The target is a DUF2384 domain-containing protein from Oceanospirillaceae.

Target sequence: MNSNQKQGSEALAAINALFPEVDIMTPAGNLSAVRKGVSGEALRSIVNIVGERNLIAKTIGKDVSTLSKSYRLKRLSPIASDNLIGTLRVYVRAVMIYDSVDVAKEWMNTSIPALGGEIPISLLDTHAGRELVNLTLRKIESGEYV

Starting minibinder sequence: SKYIEEMEELSDKIVKLLNKEISEEEVEVYKKLLALSIYGIPSEAKKAKKELKKLMKKESKEVRKLFKEFFKAYDKL

Predicted complex (target, then binder):
Amino acid sequence: MNSNQKQGSEALAAINALFPEVDIMTPAGNLSAVRKGVSGEALRSIVNIVGERNLIAKTIGKDVSTLSKSYRLKRLSPIASDNLIGTLRVYVRAVMIYDSVDVAKEWMNTSIPALGGEIPISLLDTHAGRELVNLTLRKIESGEYV
Amino acid sequence: SKYIEEMEELSDKIVKLLNKEISEEEVEVYKKLLALSIYGIPSEAKKAKKELKKLMKKESKEVRKLFKEFFKAYDKL
């Protein structure tokens, strides 16, 4: 296991620990986690694990300069929780497919010709963008279109 | 770009033909490399292209012809 694979395993384990009762990568676990609501402490942990402060702030409808004020909330709103978990699921999928946090982050931050030159991370603040990125990642995973 | 669409179409044809000629496990290797060449970052795509060129040499004439078209489209990106 090389250092990138070890980082991948540790990052995924840290994320799984934030949702101990469910697997957020399943539809049922996703729904359950959204209904429970993401706590401010979980938000802080997600920012520390994923980075991407600007994306995360935008995803939950906050200014990046005030993002840390949300860390003290008992729970985020249902809409913010849904958006944040959706973004987190994309991150997890990229890390799983690449078996490396560094490579997954590089992919997410690089202009991709197949996405019309878009940068994947710039697409994650909307449901439609997340769906497009998820589709592309699945094509990388399986080599299958749709 | 029209070259991305062409590459996607050629990839589909290559996989369909390979499924008739080689094992499912070997086809999966090709599918991953084809996908990386289309959807990966430039450095990944370049590495995947090199590996495809190496692997495809042992394949049938028809498969190799499709790969030549695929690489031509790639080079025009």
């Amino acid at each position: 296991m090389n250092s990138n694979q070890k980082q991948g395993s540790e990052a995924l384990a840290a994320i799984n620990a934030l949702f101990p009762e469910v697997d957020i990568m399943t539809p049922a676990g996703n729904l359950s986690a959204v209904r429970k609501g993401v706590s401010g402490e979980a938000l802080r942990s997600i920012v520390n694990i994923v980075g991407e402060r600007n994306l995360i702030a935008k995803t939950i409808g906050k200014d990046v300069s005030t993002l840390s004020k949300s860390y003290r909330l008992k729970r985020l709103s249902p809409i913010a929780s849904d958006n944040l978990i959706g973004t987190l699921r994309v991150y997890v999928r990229a890390v799983m497919i690449y078996d490396s946090v560094d490579v997954a982050k590089e992919w997410m931050n690089t202009s991709i010709p197949a996405l019309g030159g878009e940068i994947p991370i710039s697409l994650l603040d909307t449901h439609a963008g997340r769906e497009l990125v998820n589709l592309t990642l699945r094509k990388i995973e399986s080599g299958e279109y749709v | 770009s029209k070259y991305i669409e062409e590459m996607e179409e050629l990839s589909d044809k290559i996989v369909k033909l390979l499924n008739k000629e080689i094992s499912e496990e070997e086809v999966e290797v090709y599918k991953k490399l084809l996908a990386l060449s289309i959807y990966g970052i430039p450095s990944e795509a370049k590495k995947a292209k090199k590996e495809l060129k190496k692997l495809m040499k042992k394949e049938s004439k028809e498969v190799r012809k499709l790969f030549k078209e695929f690489f031509k489209a790639y080079d025009k990106l």

Every structure and binding outcome here comes from computational prediction, not measurement.

Q: The binder's Glu28, in helix 2, grazes the target's Ser142, while Glu44, in helix 3, hydrogen-bonds to and rests against the target's Tyr98. In the model, do E28Y and E44K tighten or loosen the complex?

A: Neither; the modelled complex holds about as well, and the starting design remains the parent. Tyr28 finds no lasting contact, and Lys44 leaves Tyr98 and only brushes the target's Val103.

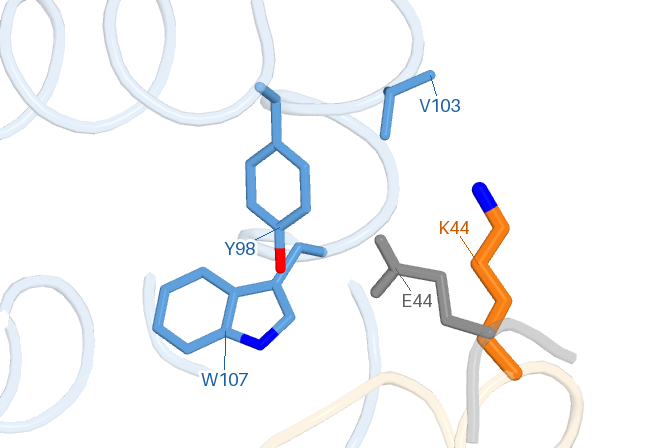
E44K near the target's Tyr98, Val103 and Trp107, with the old side chain gray, the new one orange and target residues blue. The close-ups each come from a single predicted structure, whose polar contacts are dashed; only those that persist from model to model count as bonds in the text.

Q: The binder's Lys32, in helix 2, skims the target's Ile97, Ile140 and Glu141. Ile41, in the following loop, lies against the target's Glu106, Trp107 and Thr110, and Glu44 holds Tyr98. Can K32R, I41F and E44L be regarded as beneficial?

A: No, together they are predicted to be inconsequential, so the parent stays. Arg32 hydrogen-bonds to the backbone of Ile97 and Ile140, Phe41 adds Val103 to its neighbours, and Leu44 touches Tyr98 without a hydrogen bond. Gains and losses may cancel.

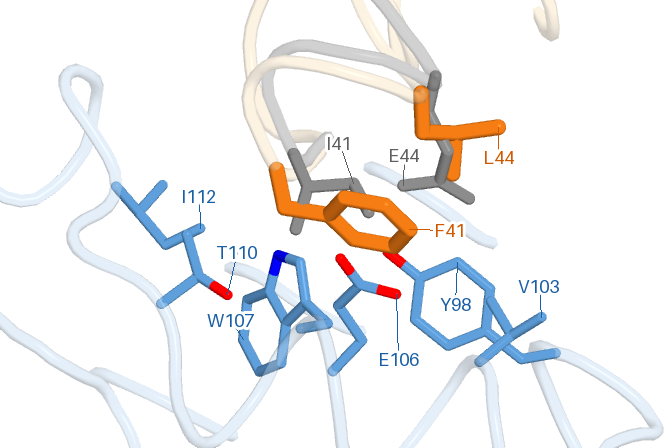
I41F and E44L with the target's Tyr98, Val103, Glu106, Trp107 and Thr110.

Q: The binder's Ile38, in helix 2, lightly touches the target's Ala114 and Tyr145. Does I38R improve or worsen predicted binding?

A: It worsens it, and the mutant is dropped. The model cannot place the binder reliably, so there are no new contacts to read. A long, charged side chain plausibly fits poorly beside a methyl group and an aromatic ring.

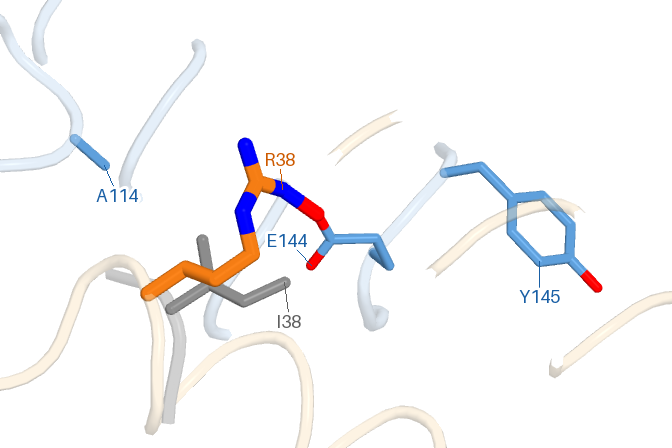
I38R beside the target's Ala114, Glu144 and Tyr145.

Q: The binder's Glu8, in helix 1, just reaches the target's Lys139, and Glu44 bonds to Tyr98. Any binding penalty from E8F with E44W?

A: Yes, a predicted penalty, with no dependable binding geometry. Both changes swap an acid for a bulky ring, and either could be responsible. The parent stays.

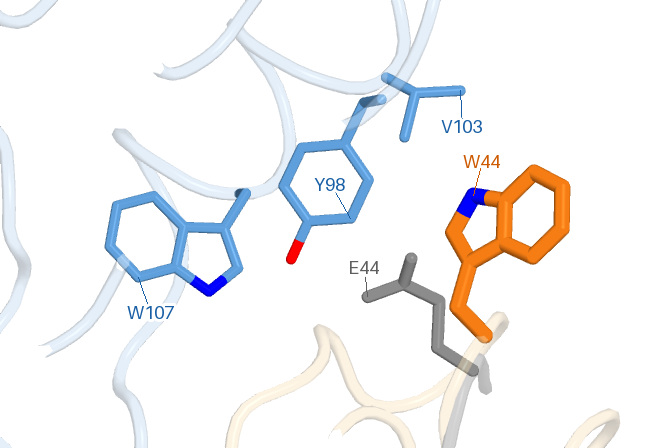
E44W near the target's Tyr98, Val103 and Trp107.

Q: The binder's loop residue Ile41 sits against the target's Glu106, Trp107 and Thr110. Is binding preserved in the I41T mutant?

A: Preserved and improved, by prediction, making this the new parent. Thr41 keeps Trp107 and Thr110 and trades Glu106 for the target's Ile112. Threonine is branched like isoleucine but smaller and more polar, which may let the loop settle better on this partly polar patch.

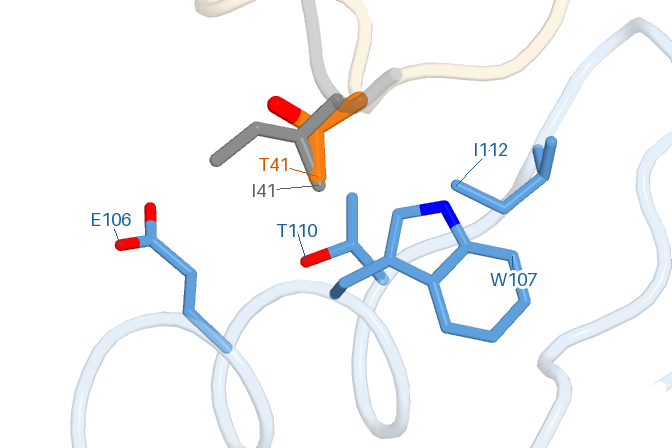
I41T among the target's Glu106, Trp107, Thr110 and Ile112.

Q: In this parent, Ser11 of helix 1 touches and hydrogen-bonds to the target's Tyr145. Does S11F tighten or loosen the modelled complex?

A: Neither, and it is not kept. Phe11 lies against the target's Gly143 instead, while the binder's Ala35 loses contact with Ile140 and its Tyr39 with Tyr145. The new ring's contact may offset these losses.

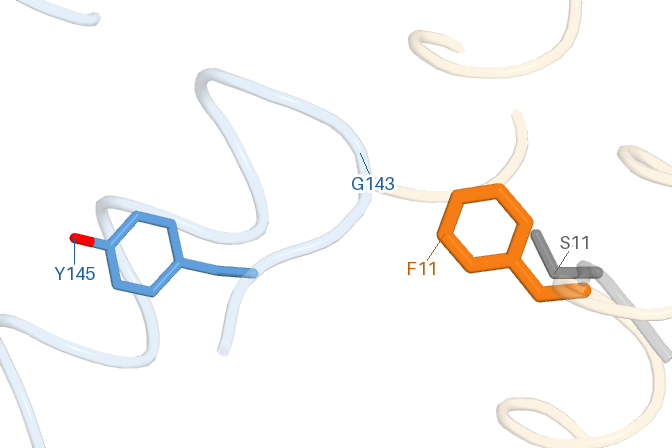
S11F by the target's Gly143 and Tyr145.

Q: The binder's Thr41 contacts the target's Trp107, Thr110 and Ile112, and Glu44 bonds to Tyr98. Are T41M and E44Q beneficial for engaging the target?

A: No, they look inconsequential in the model, and the parent stays. Met41 returns to the contacts isoleucine made, and Gln44 retains the Tyr98 hydrogen bond, which evidently needs no charge. The binder's Pro42 gains contact with Thr110, while Ala35 loses Ile140.

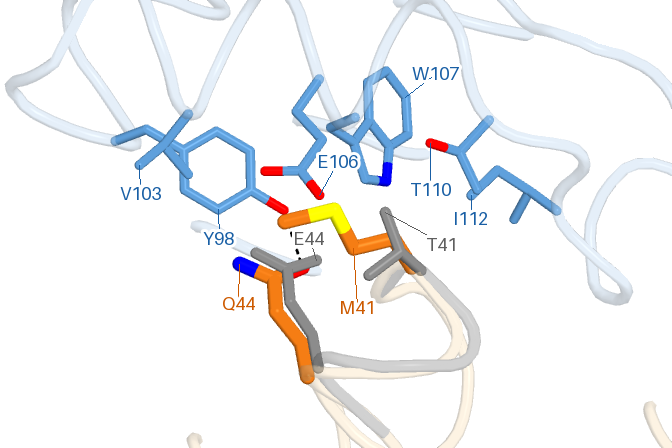
T41M and E44Q with the target's Tyr98, Glu106, Trp107, Thr110 and Ile112.

Q: The binder's Ile4, in helix 1, rests on the target's Ala114. Leu34, in helix 2, grazes Tyr145, and Pro42, at the start of helix 3, meets the target's Pro113. Do I4K, L34A and P42S improve or worsen binding?

A: They worsen predicted binding greatly and are discarded. No reliable complex emerges. Each change reduces nonpolar character at the interface, and losing proline may also loosen the turn into helix 3, but their effects cannot be separated.

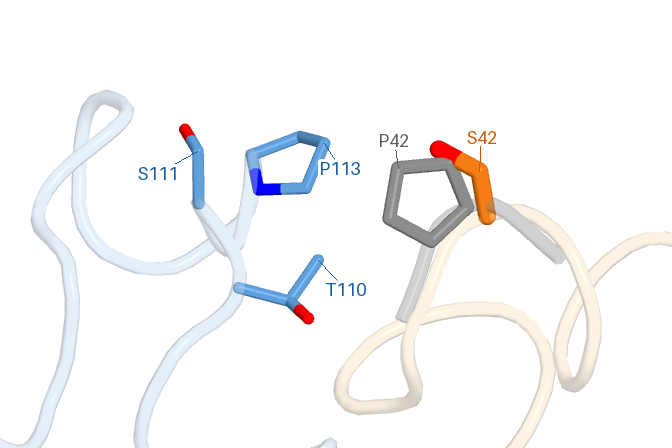
P42S near the target's Thr110, Ser111 and Pro113.

Q: The binder's Ile4 touches the target's Ala114, and Ile38 leans on Tyr145. Tyr39, in helix 2, makes a backbone hydrogen bond with the target's Trp107 and nestles among Ala114, Thr136, Lys139, Ile140 and Tyr145. Any penalty from I4F, I38D and Y39A?

A: Yes, a large predicted one, and the parent stays. The binder's placement becomes uncertain. Removing the ring from its best-connected residue is an obvious suspect, though a charge at 38, already unfavourable as arginine, or extra bulk at 4 could contribute.

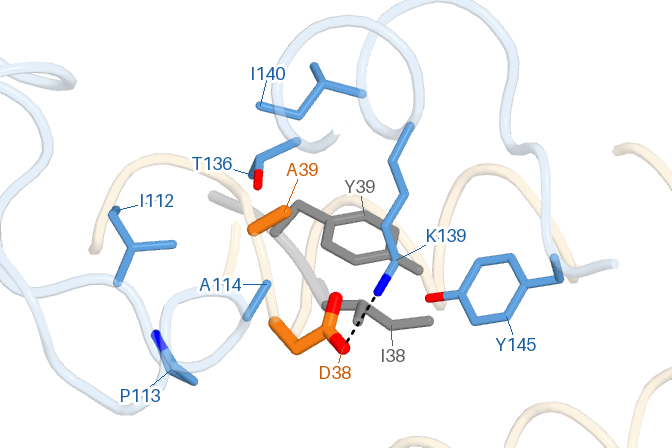
Y39A and I38D with the target's Ala114, Thr136, Lys139, Ile140 and Tyr145.

Q: The binder's Ile4 meets the target's Ala114, Leu34 skims Tyr145, and the loop's Gly40 lies just within reach of Tyr98, Trp107, Ile112 and Pro113. Is binding preserved with I4W, L34F and G40I?

A: No, predicted binding is sharply reduced, and the mutant is set aside without a trustworthy structure. All three changes add bulk, so crowding is a reasonable guess. Glycine may also permit a loop shape that isoleucine resists.

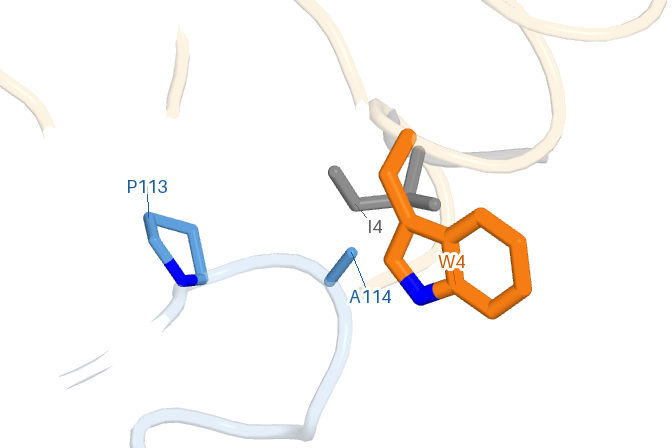
I4W laid onto the parent's pose, beside the target's Pro113 and Ala114.

Q: The binder's Glu44 still touches and hydrogen-bonds to the target's Tyr98. Does E44V alone tighten or loosen the modelled complex?

A: It loosens it, so Glu44 stays. Valine makes no lasting target contact, although the binder's Lys31 gains contact with Gly143 and a salt bridge to Glu144. Valine is probably too short to reach Tyr98 and is less suited to a helix. Lys44 lost Tyr98 without a net cost, albeit alongside another change, so that contact may not be the whole explanation.

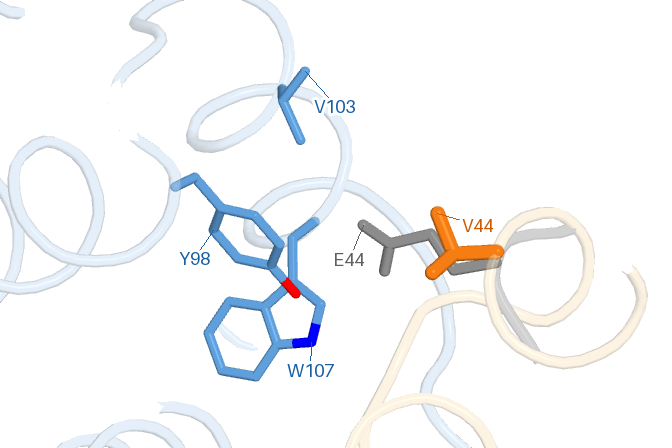
E44V near the target's Tyr98, Val103 and Trp107.

Q: In the parent, Glu8 forms a salt bridge with the target's Lys139, Lys32 hydrogen-bonds to the backbone of Ile140, and Tyr39 sits among Ala114, Thr136, Lys139, Ile140 and Tyr145, with its backbone bond to Trp107. Can E8S, K32Q and Y39F be considered beneficial?

A: No, they are predicted to be severely detrimental and are not kept. The model settles on no clear arrangement. Two charges and a hydroxyl disappear together, so retaining a ring at 39 is not enough here, but the tyrosine hydroxyl cannot be singled out.

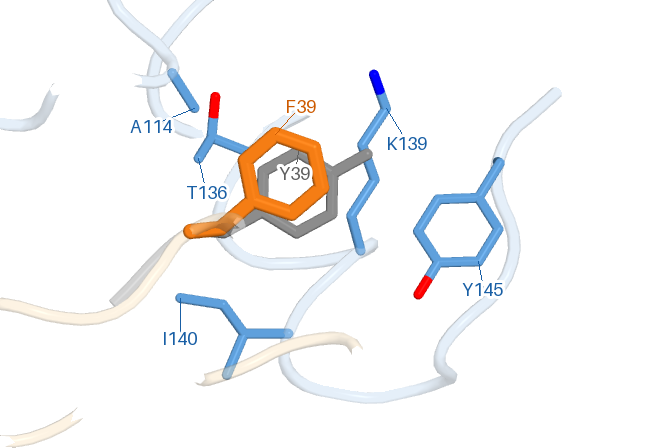
Y39F laid onto the parent's pose, among the target's Ala114, Thr136, Lys139, Ile140 and Tyr145.

Q: The binder's Glu8 pairs with the target's Lys139, Tyr39 fills its site beside Ile140, and Gly40 lies close to Tyr98, Trp107, Ile112 and Pro113. Do E8R, Y39R and G40E improve or worsen binding?

A: They make predicted binding far worse, leaving no credible complex, and the parent stays. Arg8 could repel Lys139, while the other changes would bring charges into largely nonpolar surroundings. Any of these might be enough.

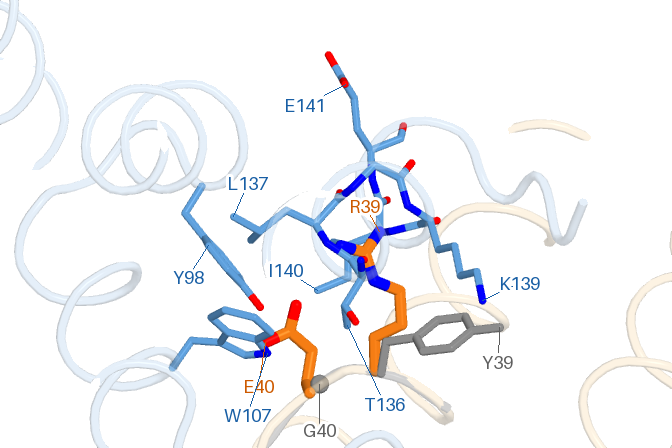
Y39R and G40E laid onto the parent's pose, near the target's Tyr98, Trp107, Thr136, Lys139 and Ile140.

Q: The binder's Asp12, in helix 1, has no lasting target contact. Lys32 bonds to the backbone of the target's Ile140, and Glu44 to Tyr98. Any binding penalty from D12F, K32R and E44Q?

A: None; the model predicts a bonus, and all three enter the new parent. Arg32 hydrogen-bonds to the backbone of the target's Ile97 instead, Gln44 keeps its hold on Tyr98, and Phe12 stays clear of the target. Arginine's broad tip suits backbone carbonyls, but K32R and E44Q each appeared in neutral mutants earlier, so the source of the gain is unresolved.

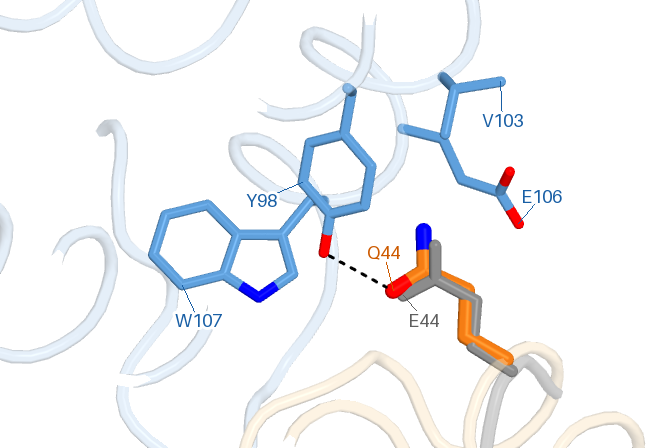
E44Q with the target's Tyr98, Val103, Glu106 and Trp107.

Q: The binder's Leu36, in helix 2, brushes the target's Tyr98 and Ile140. Is binding preserved in the L36A mutant?

A: Yes, essentially preserved in the prediction, though the parent stays. Ala36 falls out of steady contact, while the binder's Ile38 settles against Tyr145. Leucine's light touches seem to contribute little.

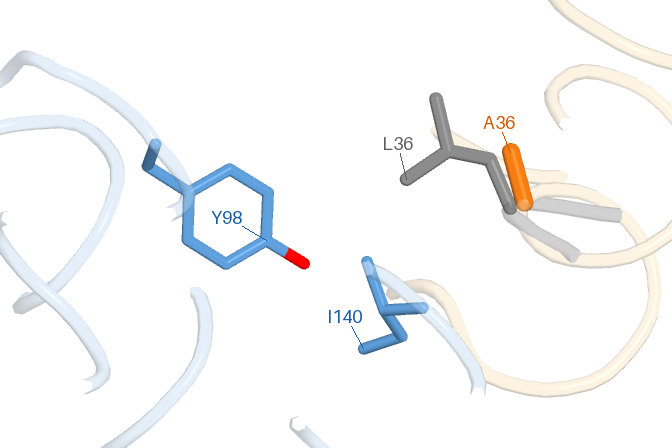
L36A near the target's Tyr98 and Ile140.

Q: The binder's Ile4 rests on the target's Ala114, and Lys31, in helix 2, on Gly143. Do I4L and K31I tighten or loosen the modelled complex?

A: They loosen it and are dropped. Both new residues keep the same partners, and Ile38 gains contact with Tyr145, so the contacts do not explain the loss. One possibility is that isoleucine at 31 forfeits an attraction to the target's nearby Glu144.

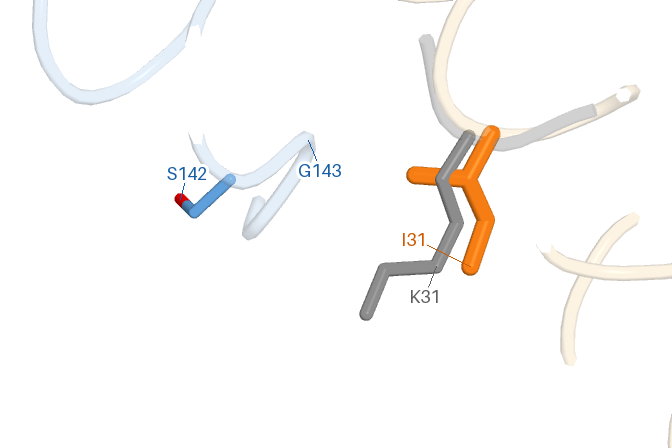
K31I beside the target's Ser142 and Gly143.

Q: Neither the binder's Phe12, in helix 1, nor Ala45, in helix 3, makes lasting contact with the target. Can F12T and A45G be regarded as beneficial?

A: Yes, they are predicted to be beneficial, and both are kept. Thr12 only grazes the target's Tyr145, and Gly45 stays out of contact. However, the binder's Ala35 and Ile38 now lie against Tyr145, and Ala35 forms a backbone hydrogen bond with it. The effect may be indirect, with a smaller side chain letting that tyrosine settle in, though neither change is tested alone.

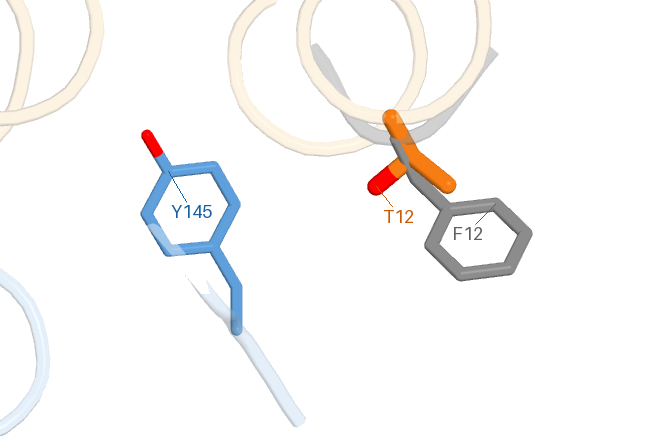
F12T near the target's Tyr145.

That mutant is the best design overall. It carries D12T, K32R, I41T, E44Q and A45G, has a confidently modelled interface, and is predicted to bind far better than the start.

Final sequence: SKYIEEMEELSTKIVKLLNKEISEEEVEVYKRLLALSIYGTPSQGKKAKKELKKLMKKESKEVRKLFKEFFKAYDKL

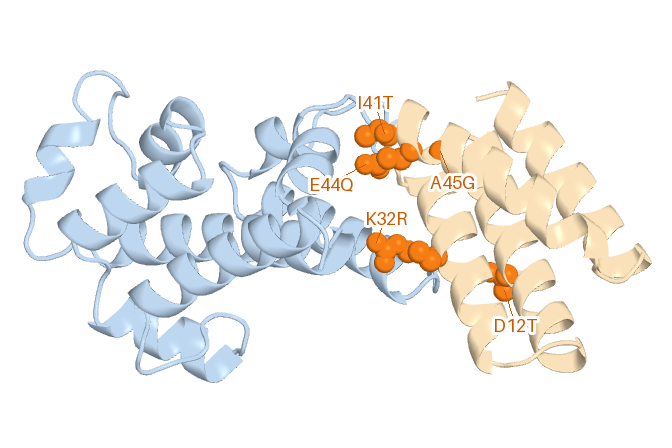
The whole final complex, with the target pale blue, the binder pale orange and the side chains that differ from the start as orange spheres.

For this target, the predictions favor a binder built around Tyr39, set among the target's Ala114, Thr136, Lys139, Ile140 and Tyr145, with a backbone hydrogen bond to Trp107. Next to it, they favor glycine at 40, threonine at 41 against Trp107, Thr110 and Ile112, and proline at 42 against Pro113. Ile4 covers Ala114. Of these, only threonine is supported by a lone change; the others were replaced only in combinations, all unfavourable.

The target's terminal Tyr145 is best served by nonpolar Ala35 and Ile38, with the binder's Glu8 and a hydrogen-bonding Ser11 alongside. Around the edges, the models favor long polar side chains: Lys31 for the target's Glu144, Arg32 for the backbone of Ile97, and glutamine or glutamate at 44 for Tyr98.

The clearest things to avoid are arginine at 38 and valine at 44, each predicted to weaken binding on its own. Combinations that replace Tyr39, put a side chain on Gly40 or add bulk or charge at 4 fare worst in the models, while large hydrophobic residues at 11 and 41 show no predicted advantage.